# Fitting an antibody to a HicB-like antitoxin

How can a binder cover a surface that mixes greasy side chains, acidic ones and exposed backbone? Nonpolar groups favor burial, while polar groups need new partners when they lose their water. The strands, loops and helical face of this site, on a bacterial HicB-like antitoxin domain-containing protein, pose that problem.

Target sequence: MKYAVVIEKGKNSYGAYVPDLPGCVAVSDTAEEVQRLIREAIGLHIEGLKEEGLPVPEPVTHCEYVSPGRRTATRRARARKKALA

Starting antibody Fv: VH: QVQLQQSGPRLVRPSQTLSLTCAISGDSIISSGSPWSWIRQSPSRGLEWLGRTFYGGRWYNDYAVSVKSRITVNPDTSRNQFTLQLNSVTPEDTALYYCARTEGRGIGLKSHNFDYWGQGTLVTVSS VL: QSALTQPASVSGSPGQSITISCTGTSSGIGSLYGINWYQQHPDKAPKVLLYEVSKRPSGVSSRFSGSKSGNTASLTISGLQAEDQADYHCSSYRAGRYTVFGGGTKLTVL

A model of the two together, with the target as the first chain:
Amino acid sequence: MKYAVVIEKGKNSYGAYVPDLPGCVAVSDTAEEVQRLIREAIGLHIEGLKEEGLPVPEPVTHCEYVSPGRRTATRRARARKKALA
Amino acid sequence: QVQLQQSGPRLVRPSQTLSLTCAISGDSIISSGSPWSWIRQSPSRGLEWLGRTFYGGRWYNDYAVSVKSRITVNPDTSRNQFTLQLNSVTPEDTALYYCARTEGRGIGLKSHNFDYWGQGTLVTVSS
Amino acid sequence: QSALTQPASVSGSPGQSITISCTGTSSGIGSLYGINWYQQHPDKAPKVLLYEVSKRPSGVSSRFSGSKSGNTASLTISGLQAEDQADYHCSSYRAGRYTVFGGGTKLTVL
Repeated sequence: MKYAVVIEKGKNSYGAYVPDLPGCVAVSDTAEEVQRLIREAIGLHIEGLKEEGLPVPEPVTHCEYVSPGRRTATRRARARKKALA
Repeated sequence: QVQLQQSGPRLVRPSQTLSLTCAISGDSIISSGSPWSWIRQSPSRGLEWLGRTFYGGRWYNDYAVSVKSRITVNPDTSRNQFTLQLNSVTPEDTALYYCARTEGRGIGLKSHNFDYWGQGTLVTVSS
Repeated sequence: QSALTQPASVSGSPGQSITISCTGTSSGIGSLYGINWYQQHPDKAPKVLLYEVSKRPSGVSSRFSGSKSGNTASLTISGLQAEDQADYHCSSYRAGRYTVFGGGTKLTVL
């Protein structure tokens, strides 16, 4: 079971949060340390929910890296090629 | 050095809204994983945690069941402060109110002690 | 009615050791995050003495120690001094939502 983690870079720090575990967060001066802390935080957060008899949310969030749309000229060149074919 | 400085009126009439402000210096309210709480103290109930706000991709709030229908805790990132609003107060809301920071850099970590406290504001609810 | 029960008062003489208990009620004492202890002198905000049952912040004397057994946490103050006269509060964080405090204990140094 894996939870998506979002890491944000600030001016002097990194913050991590877990979309499917509200309030599960960590902060550190480096990306490497915040990655370590958020793994620890996920484990403790889930154990805490179980100790209190609360449901553990399932990991349902999917994250992607998406490039912004680029020049339409490239798309038009490909579409024009297909049409001549 | 983290410091929490409280402000707000000390006398509130029944049925009105109690409003207090906690200004933060030496730390940022948007530091992910540092919850910011309001706690009150009275002779009859001792220390009573009321609620908190914290940032983790968005702002979250948690409130004590006893006040959940009447309380709002709001961050103000531009002023680096957070506020308590408690609606429809009665004389039973008379108490010494504190703001406090939770130590640590994460909700899922083990340390959940209140390491910095404001100076306290005695609020009297009376006609 | 606190979820954590403390004695209302305890007393001791200088140089002695005393123990203040903190016992969980219906929801127990909480095992994962441990118990925190705060010292509060008159007209002052509380100050953390111990966290995670027994850990001391920098600057807190080793005369203060903590333990937990079953549903009860204990704060022990050894070598009791006059300045230890204060109120003492335990607290527990409950994962997912909230903090609960004990009712507090007034320590008198005779």

All structures and binding outcomes here are predicted by computation rather than measured. Numbering runs sequentially along each chain. Antibody residues are labelled heavy-chain or light-chain, and unlabelled residues belong to the target. Each variant is compared with the parent, the best design so far.

## Variant 1

Consider heavy-chain Gly33Ile and Gly57Tyr with light-chain Ser31Gly. The first glycine grazes Val27, the second has no steady contact, and the serine hydrogen-bonds to Glu51. Do they raise, lower or preserve binding?

Result: They lower predicted binding. No reliable pose emerges, so the responsible substitution is unclear.

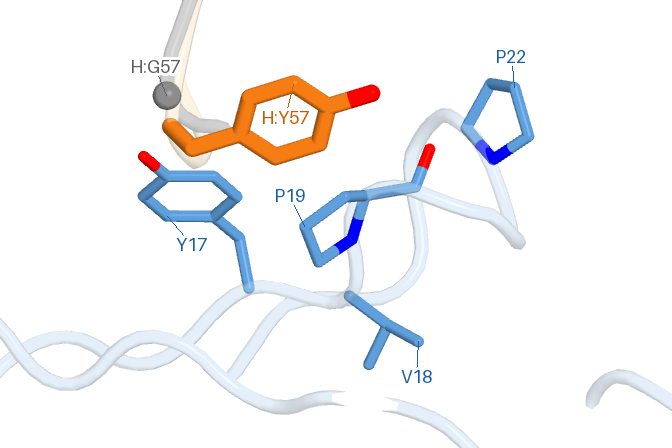
Heavy-chain Gly57Tyr overlaid near Tyr17 and Pro22, with the old residue gray, the new orange and the target blue. In every panel, a dashed line is a polar contact in that particular model; only those that persist from model to model count as bonds in the text.

## Variant 2

Heavy-chain Arg105Trp replaces an arginine that brushes Val27. Is it expected to increase affinity?

Result: No, a decrease is expected. The pose is uncertain, though a bulky ring may suit this loop poorly.

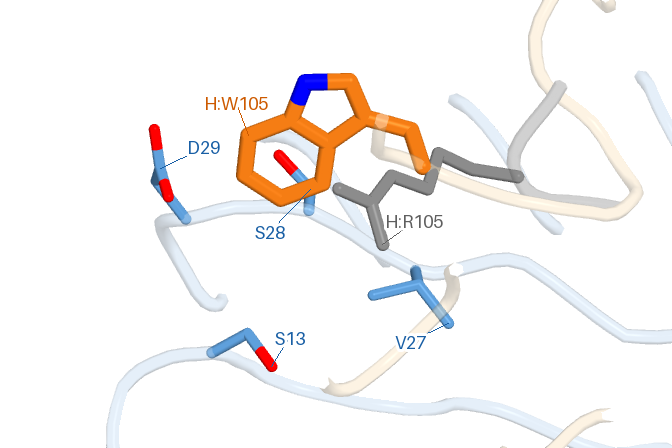
Heavy-chain Arg105Trp near Ser13, Val27 and Asp29.

## Variant 3

What happens to affinity with heavy-chain Arg105Lys and Lys110Pro, where the old residues lightly touch Val27 and Leu44, respectively?

Result: Predicted affinity falls. Without a dependable pose, contacts cannot explain why.

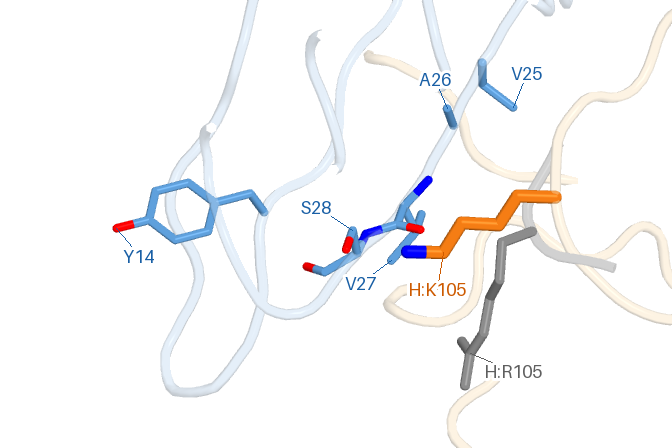
Heavy-chain Arg105Lys overlaid near Val25 and Val27.

## Variant 4

Heavy-chain Gly56Leu alters a residue without steady contacts, and heavy-chain Arg105Tyr one grazing Val27. Light-chain Ala95Tyr replaces an alanine skimming Gly48, Leu49, Glu52 and Leu54. Do they improve complementarity?

Result: No, modelled binding worsens. The antibody cannot be placed confidently, perhaps because of the added bulk.

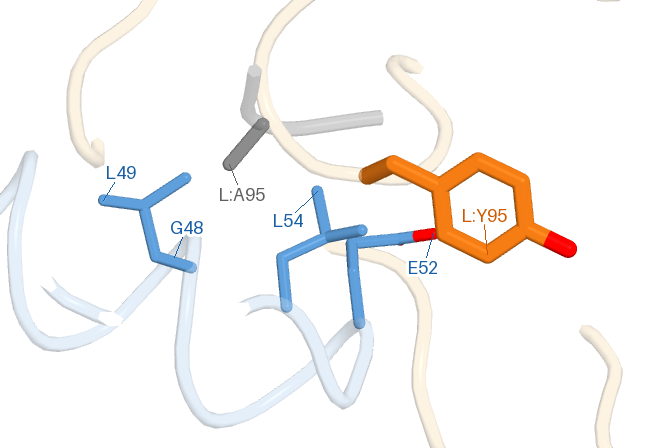
Light-chain Ala95Tyr overlaid near Gly48, Leu49, Glu52 and Leu54.

## Variant 5

Heavy-chain Gly57Tyr and Gly108Thr replace glycines, the first without a steady partner, the second brushing Val25, Glu40, Ala41 and Leu44. Is this binder stronger or weaker than the parent?

Result: Weaker, by prediction, and its pose is unresolved. The loops may need small residues here.

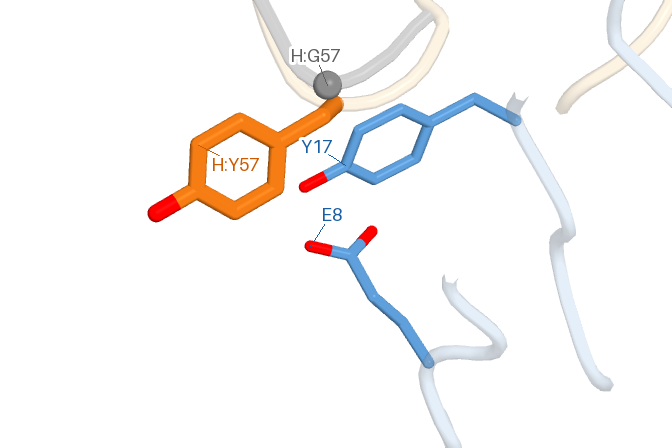
Heavy-chain Gly57Tyr overlaid near Glu8 and Tyr17.

## Variant 6

Consider heavy-chain Arg105Glu and Gly108Ser with light-chain Leu32Pro. The arginine and glycine make only glancing contacts, while the leucine lies against Leu44 and Glu47, its backbone hydrogen-bonding to Glu51. Is binding raised, lowered or preserved?

Result: Predicted binding is roughly preserved, and the parent stays. The serine meets Ala41, the proline meets Leu44, Glu47 and Gly48, and the heavy-chain Gly57 backbone bonds to Ser13. Lost bonds to Glu51 and repulsion between the new glutamate and Asp29 may cancel those gains.

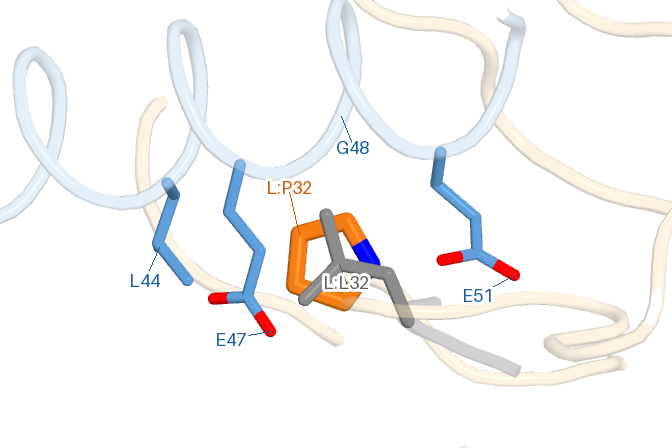
Light-chain Leu32Pro near Leu44, Glu47, Gly48 and Glu51.

## Variant 7

Heavy-chain Gly33Trp and Gly56Gln replace glycines that offer little beyond the first one's brush with Val27. Should affinity increase?

Result: Yes, a large increase is expected, and this becomes the parent. In a shifted pose, the tryptophan hydrogen-bonds to Glu8 and covers Tyr14, Gly15, Val25 and Val27. The glutamine rests on Tyr17 and bonds to the Gly23 backbone. A broad ring plausibly suits the strand surface that Gly15 leaves open, although either substitution could drive the gain.

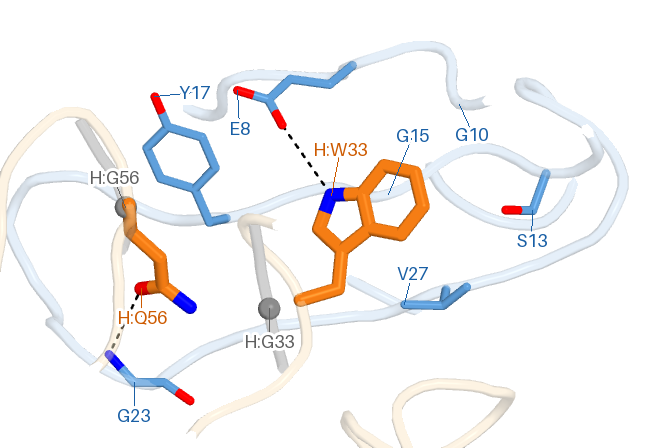
Heavy-chain Gly33Trp and Gly56Gln near Glu8, Gly15, Tyr17 and Gly23, with the earlier binder overlaid.

## Variant 8

Heavy-chain Trp33Asn replaces that strand-covering ring. Light-chain Tyr33Thr replaces a tyrosine bonded to the Leu44 backbone, and light-chain Gly96Glu a glycine grazing Pro22, Gly23 and His45. What happens to affinity?

Result: Computed affinity falls sharply, leaving no trustworthy pose. Lost aromatic packing is a plausible cause.

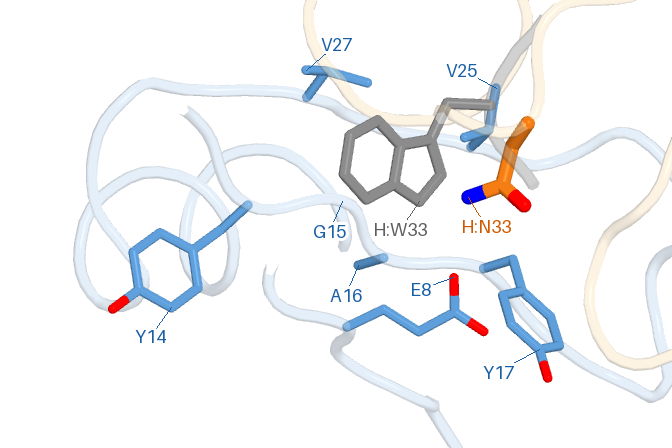
Heavy-chain Trp33Asn overlaid near Glu8, Gly15 and Val27.

## Variant 9

Do heavy-chain Trp33Ile and Arg105Phe with light-chain Leu32Ser improve complementarity? In the parent, the tryptophan covers the strands, the arginine forms a salt bridge with Asp29, and the leucine touches Leu44 and Glu47.

Result: No, predicted binding worsens greatly. The pose moves and the phenylalanine reaches Gly23 and Val25, but the isoleucine and serine hold no steady contacts. The losses apparently outweigh even new backbone bonds from heavy-chain Ile107 to Val25 and Val27.

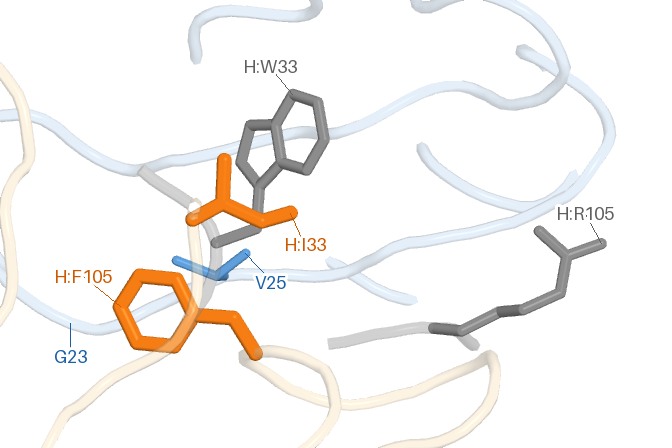
Heavy-chain Trp33Ile and Arg105Phe with Gly23 and Val25, the earlier binder overlaid.

## Variant 10

Heavy-chain Pro35Phe replaces a proline with no lasting target contact. Is the binder stronger or weaker?

Result: Much stronger, by prediction, and it becomes the parent. The ring settles against Gly23 and Val25, probably filling space beside the glycine. Elsewhere, light-chain Arg94 gains a salt bridge to Glu51, while heavy-chain Trp33 loses its Glu8 hydrogen bond.

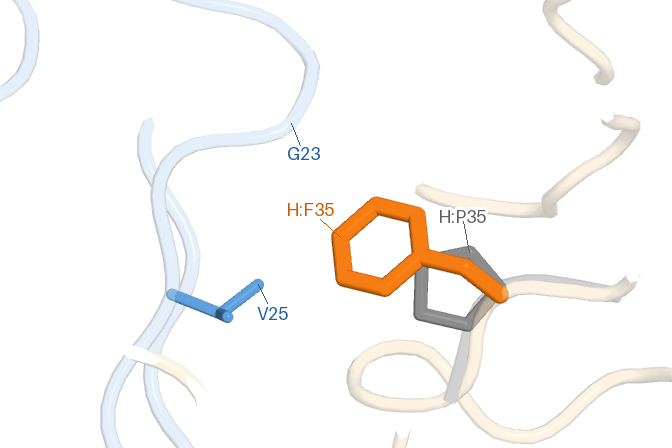
Heavy-chain Pro35Phe near Gly23 and Val25.

## Variant 11

Consider heavy-chain Phe35Met with light-chain Gly96Ala and Arg97Ser. The phenylalanine covers Gly23 and Val25, the glycine skims Leu49 and Leu54, and the arginine leans on Glu52. Is binding raised, lowered or preserved?

Result: Modelled binding is lowered substantially. The methionine keeps only Gly23, the alanine grazes His45 and Leu49, and the serine disengages. Thinner packing on both strand and helix probably contributes.

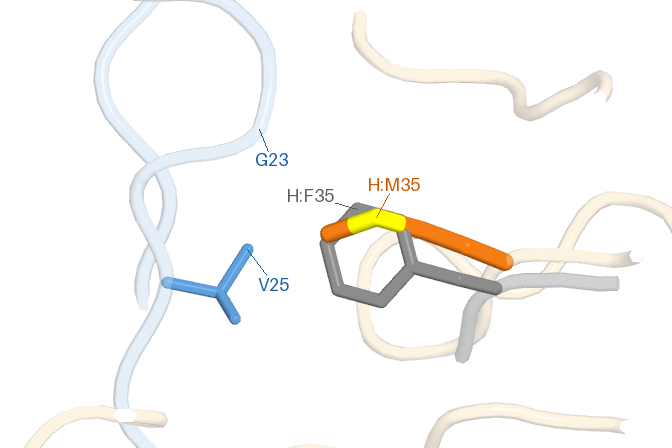
Heavy-chain Phe35Met near Gly23 and Val25.

## Variant 12

Heavy-chain Phe35His changes the ring on Gly23 and Val25, and heavy-chain Tyr60Phe the ring on Pro22. Is affinity expected to increase?

Result: No, a large decrease is expected. The pose shifts and Pro22 stays covered, but the histidine scarcely reaches Gly23. This nonpolar patch seems to disfavor a smaller, polar ring.

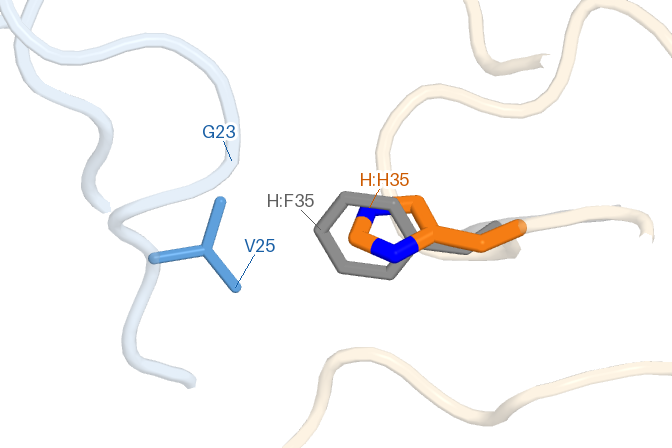
Heavy-chain Phe35His near Gly23 and Val25.

## Variant 13

What happens to affinity when heavy-chain Gln56Ile replaces the glutamine that touches Tyr17 and hydrogen-bonds to the Gly23 backbone?

Result: Predicted affinity falls steeply. Isoleucine still touches Tyr17 but cannot make the hydrogen bond. The pose shifts, separating heavy-chain Ser32 from Glu8 and Tyr17, and heavy-chain Phe35 from Gly23. The amide likely anchors these neighboring contacts.

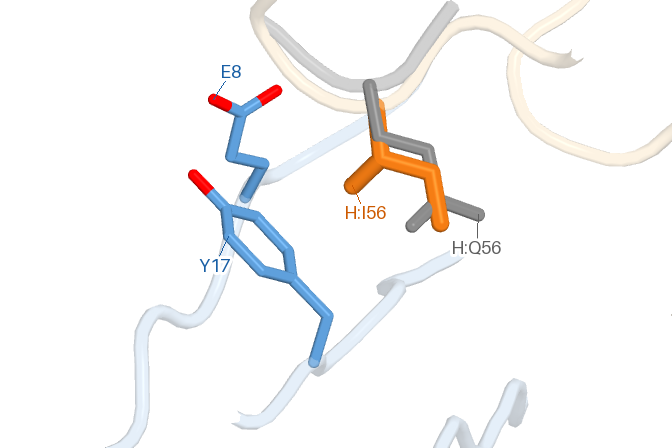
Heavy-chain Gln56Ile near Glu8 and Tyr17, with the earlier binder overlaid.

## Variant 14

Do heavy-chain Gly104Ile and Arg105Lys with light-chain Ser31Thr improve complementarity? The glycine grazes Val27, the arginine presses against it, and the serine now lacks a steady partner.

Result: Yes, predicted binding improves, and all three substitutions pass into the parent. The isoleucine nestles against Val25 and Val27, while the lysine only brushes Val27 and the threonine finds no partner. Burying the valines is the likeliest benefit, though it is not tested alone.

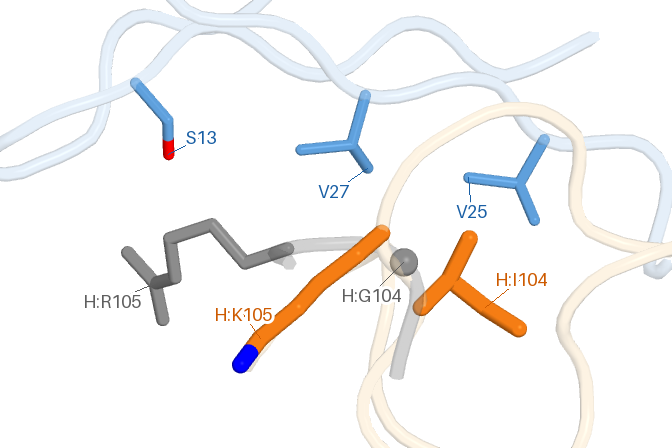
Heavy-chain Gly104Ile and Arg105Lys near Ser13, Val25 and Val27.

## Variant 15

Heavy-chain Gly108Ser and Lys110Pro replace a glycine bonded backbone-to-backbone with Val25 and a lysine that pairs with Glu40 and touches Leu44. Is this binder stronger or weaker?

Result: Neither; predicted binding is about equal, so the parent stays. The serine keeps the backbone pairing and adds hydrogen bonds to the Gly23 and Val25 backbones, perhaps offsetting the lost salt bridge. The proline still meets Leu44.

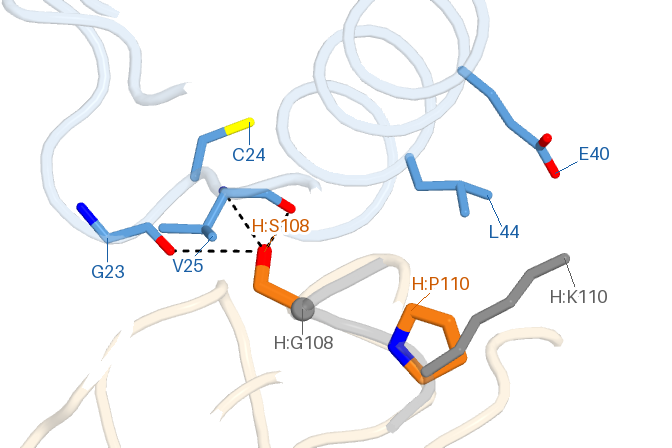
Heavy-chain Gly108Ser and Lys110Pro near Gly23, Val25, Glu40 and Leu44.

## Variant 16

Consider heavy-chain Trp33Phe and Thr102Asp. The tryptophan now covers Gly10, Gly15 and Val27, and the threonine has no steady contact. Do they raise, lower or preserve binding?

Result: They lower computed binding. The phenylalanine meets Glu8, Gly15 and Val27, and the aspartate finds no target partner. Either the smaller ring or the added charge could be responsible.

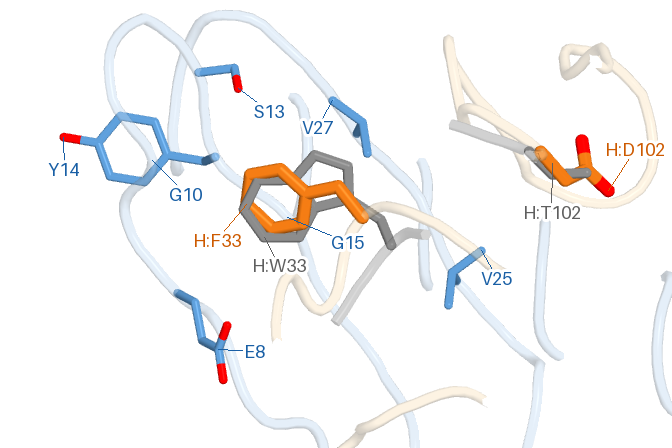
Heavy-chain Trp33Phe and Thr102Asp with Glu8, Gly10, Gly15 and Val27.

## Variant 17

Heavy-chain Tyr60Phe changes the ring on Pro22. Light-chain Ser27Gly and Tyr98Phe replace a serine grazing Glu51 and a tyrosine hydrogen-bonded to Glu52. Should affinity increase?

Result: No, little change is expected, and the parent stays. Pro22 remains covered, the glycine has no steady contact, and light-chain Phe98 only brushes Leu54. Neither tyrosine hydroxyl appears essential.

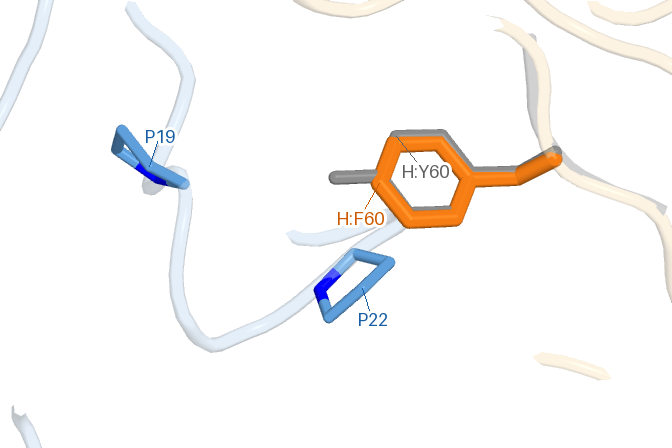
Heavy-chain Tyr60Phe near Pro19 and Pro22.

## What this target wants

The best design is variant 14, predicted to bind far better than the start. It carries heavy-chain Gly33Trp, Pro35Phe, Gly56Gln, Gly104Ile and Arg105Lys, plus light-chain Ser31Thr.

Final sequence: VH: QVQLQQSGPRLVRPSQTLSLTCAISGDSIISSWSFWSWIRQSPSRGLEWLGRTFYQGRWYNDYAVSVKSRITVNPDTSRNQFTLQLNSVTPEDTALYYCARTEIKGIGLKSHNFDYWGQGTLVTVSS VL: QSALTQPASVSGSPGQSITISCTGTSSGIGTLYGINWYQQHPDKAPKVLLYEVSKRPSGVSSRFSGSKSGNTASLTISGLQAEDQADYHCSSYRAGRYTVFGGGTKLTVL

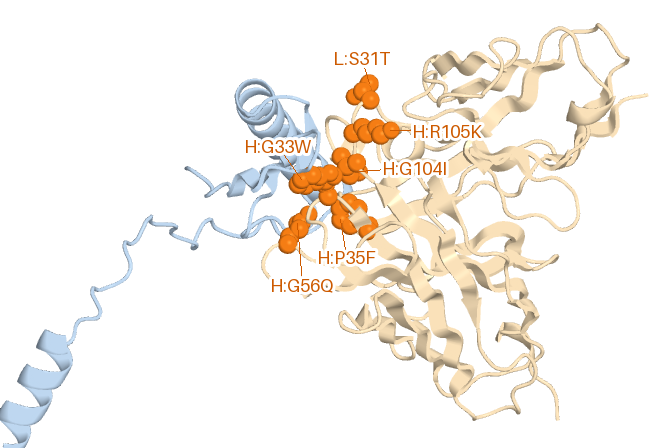
The final complex, with the target pale blue, the binder pale orange and side chains that differ from the start as orange spheres.

The predictions favor nonpolar cover for the target's glycines and valines: heavy-chain Trp33 over Gly10, Gly15 and Val27, heavy-chain Phe35 over Gly23 and Val25, and heavy-chain Ile104 across both valines. They also favor an amide, heavy-chain Gln56, bonding to the Gly23 backbone. Of these, only the phenylalanine and glutamine are tested by single substitutions.

Around this core, heavy-chain Gly106 and Gly108 pair with the strand backbone, and heavy-chain Phe54 and Tyr60 cover Pro22. Heavy-chain Ile107, Leu109 and Lys110 line the helix, while light-chain Arg94, Ala95 and Tyr98 gather at Glu52. Some variation appears tolerated here, including serine at heavy-chain 108 and phenylalanine at heavy-chain 60.

The predictions argue against smaller side chains at heavy-chain 33 and 35 and purely aliphatic ones at heavy-chain 56. Aromatic rings at heavy-chain 57 and 105 also look best avoided, although most of that evidence comes from combined substitutions.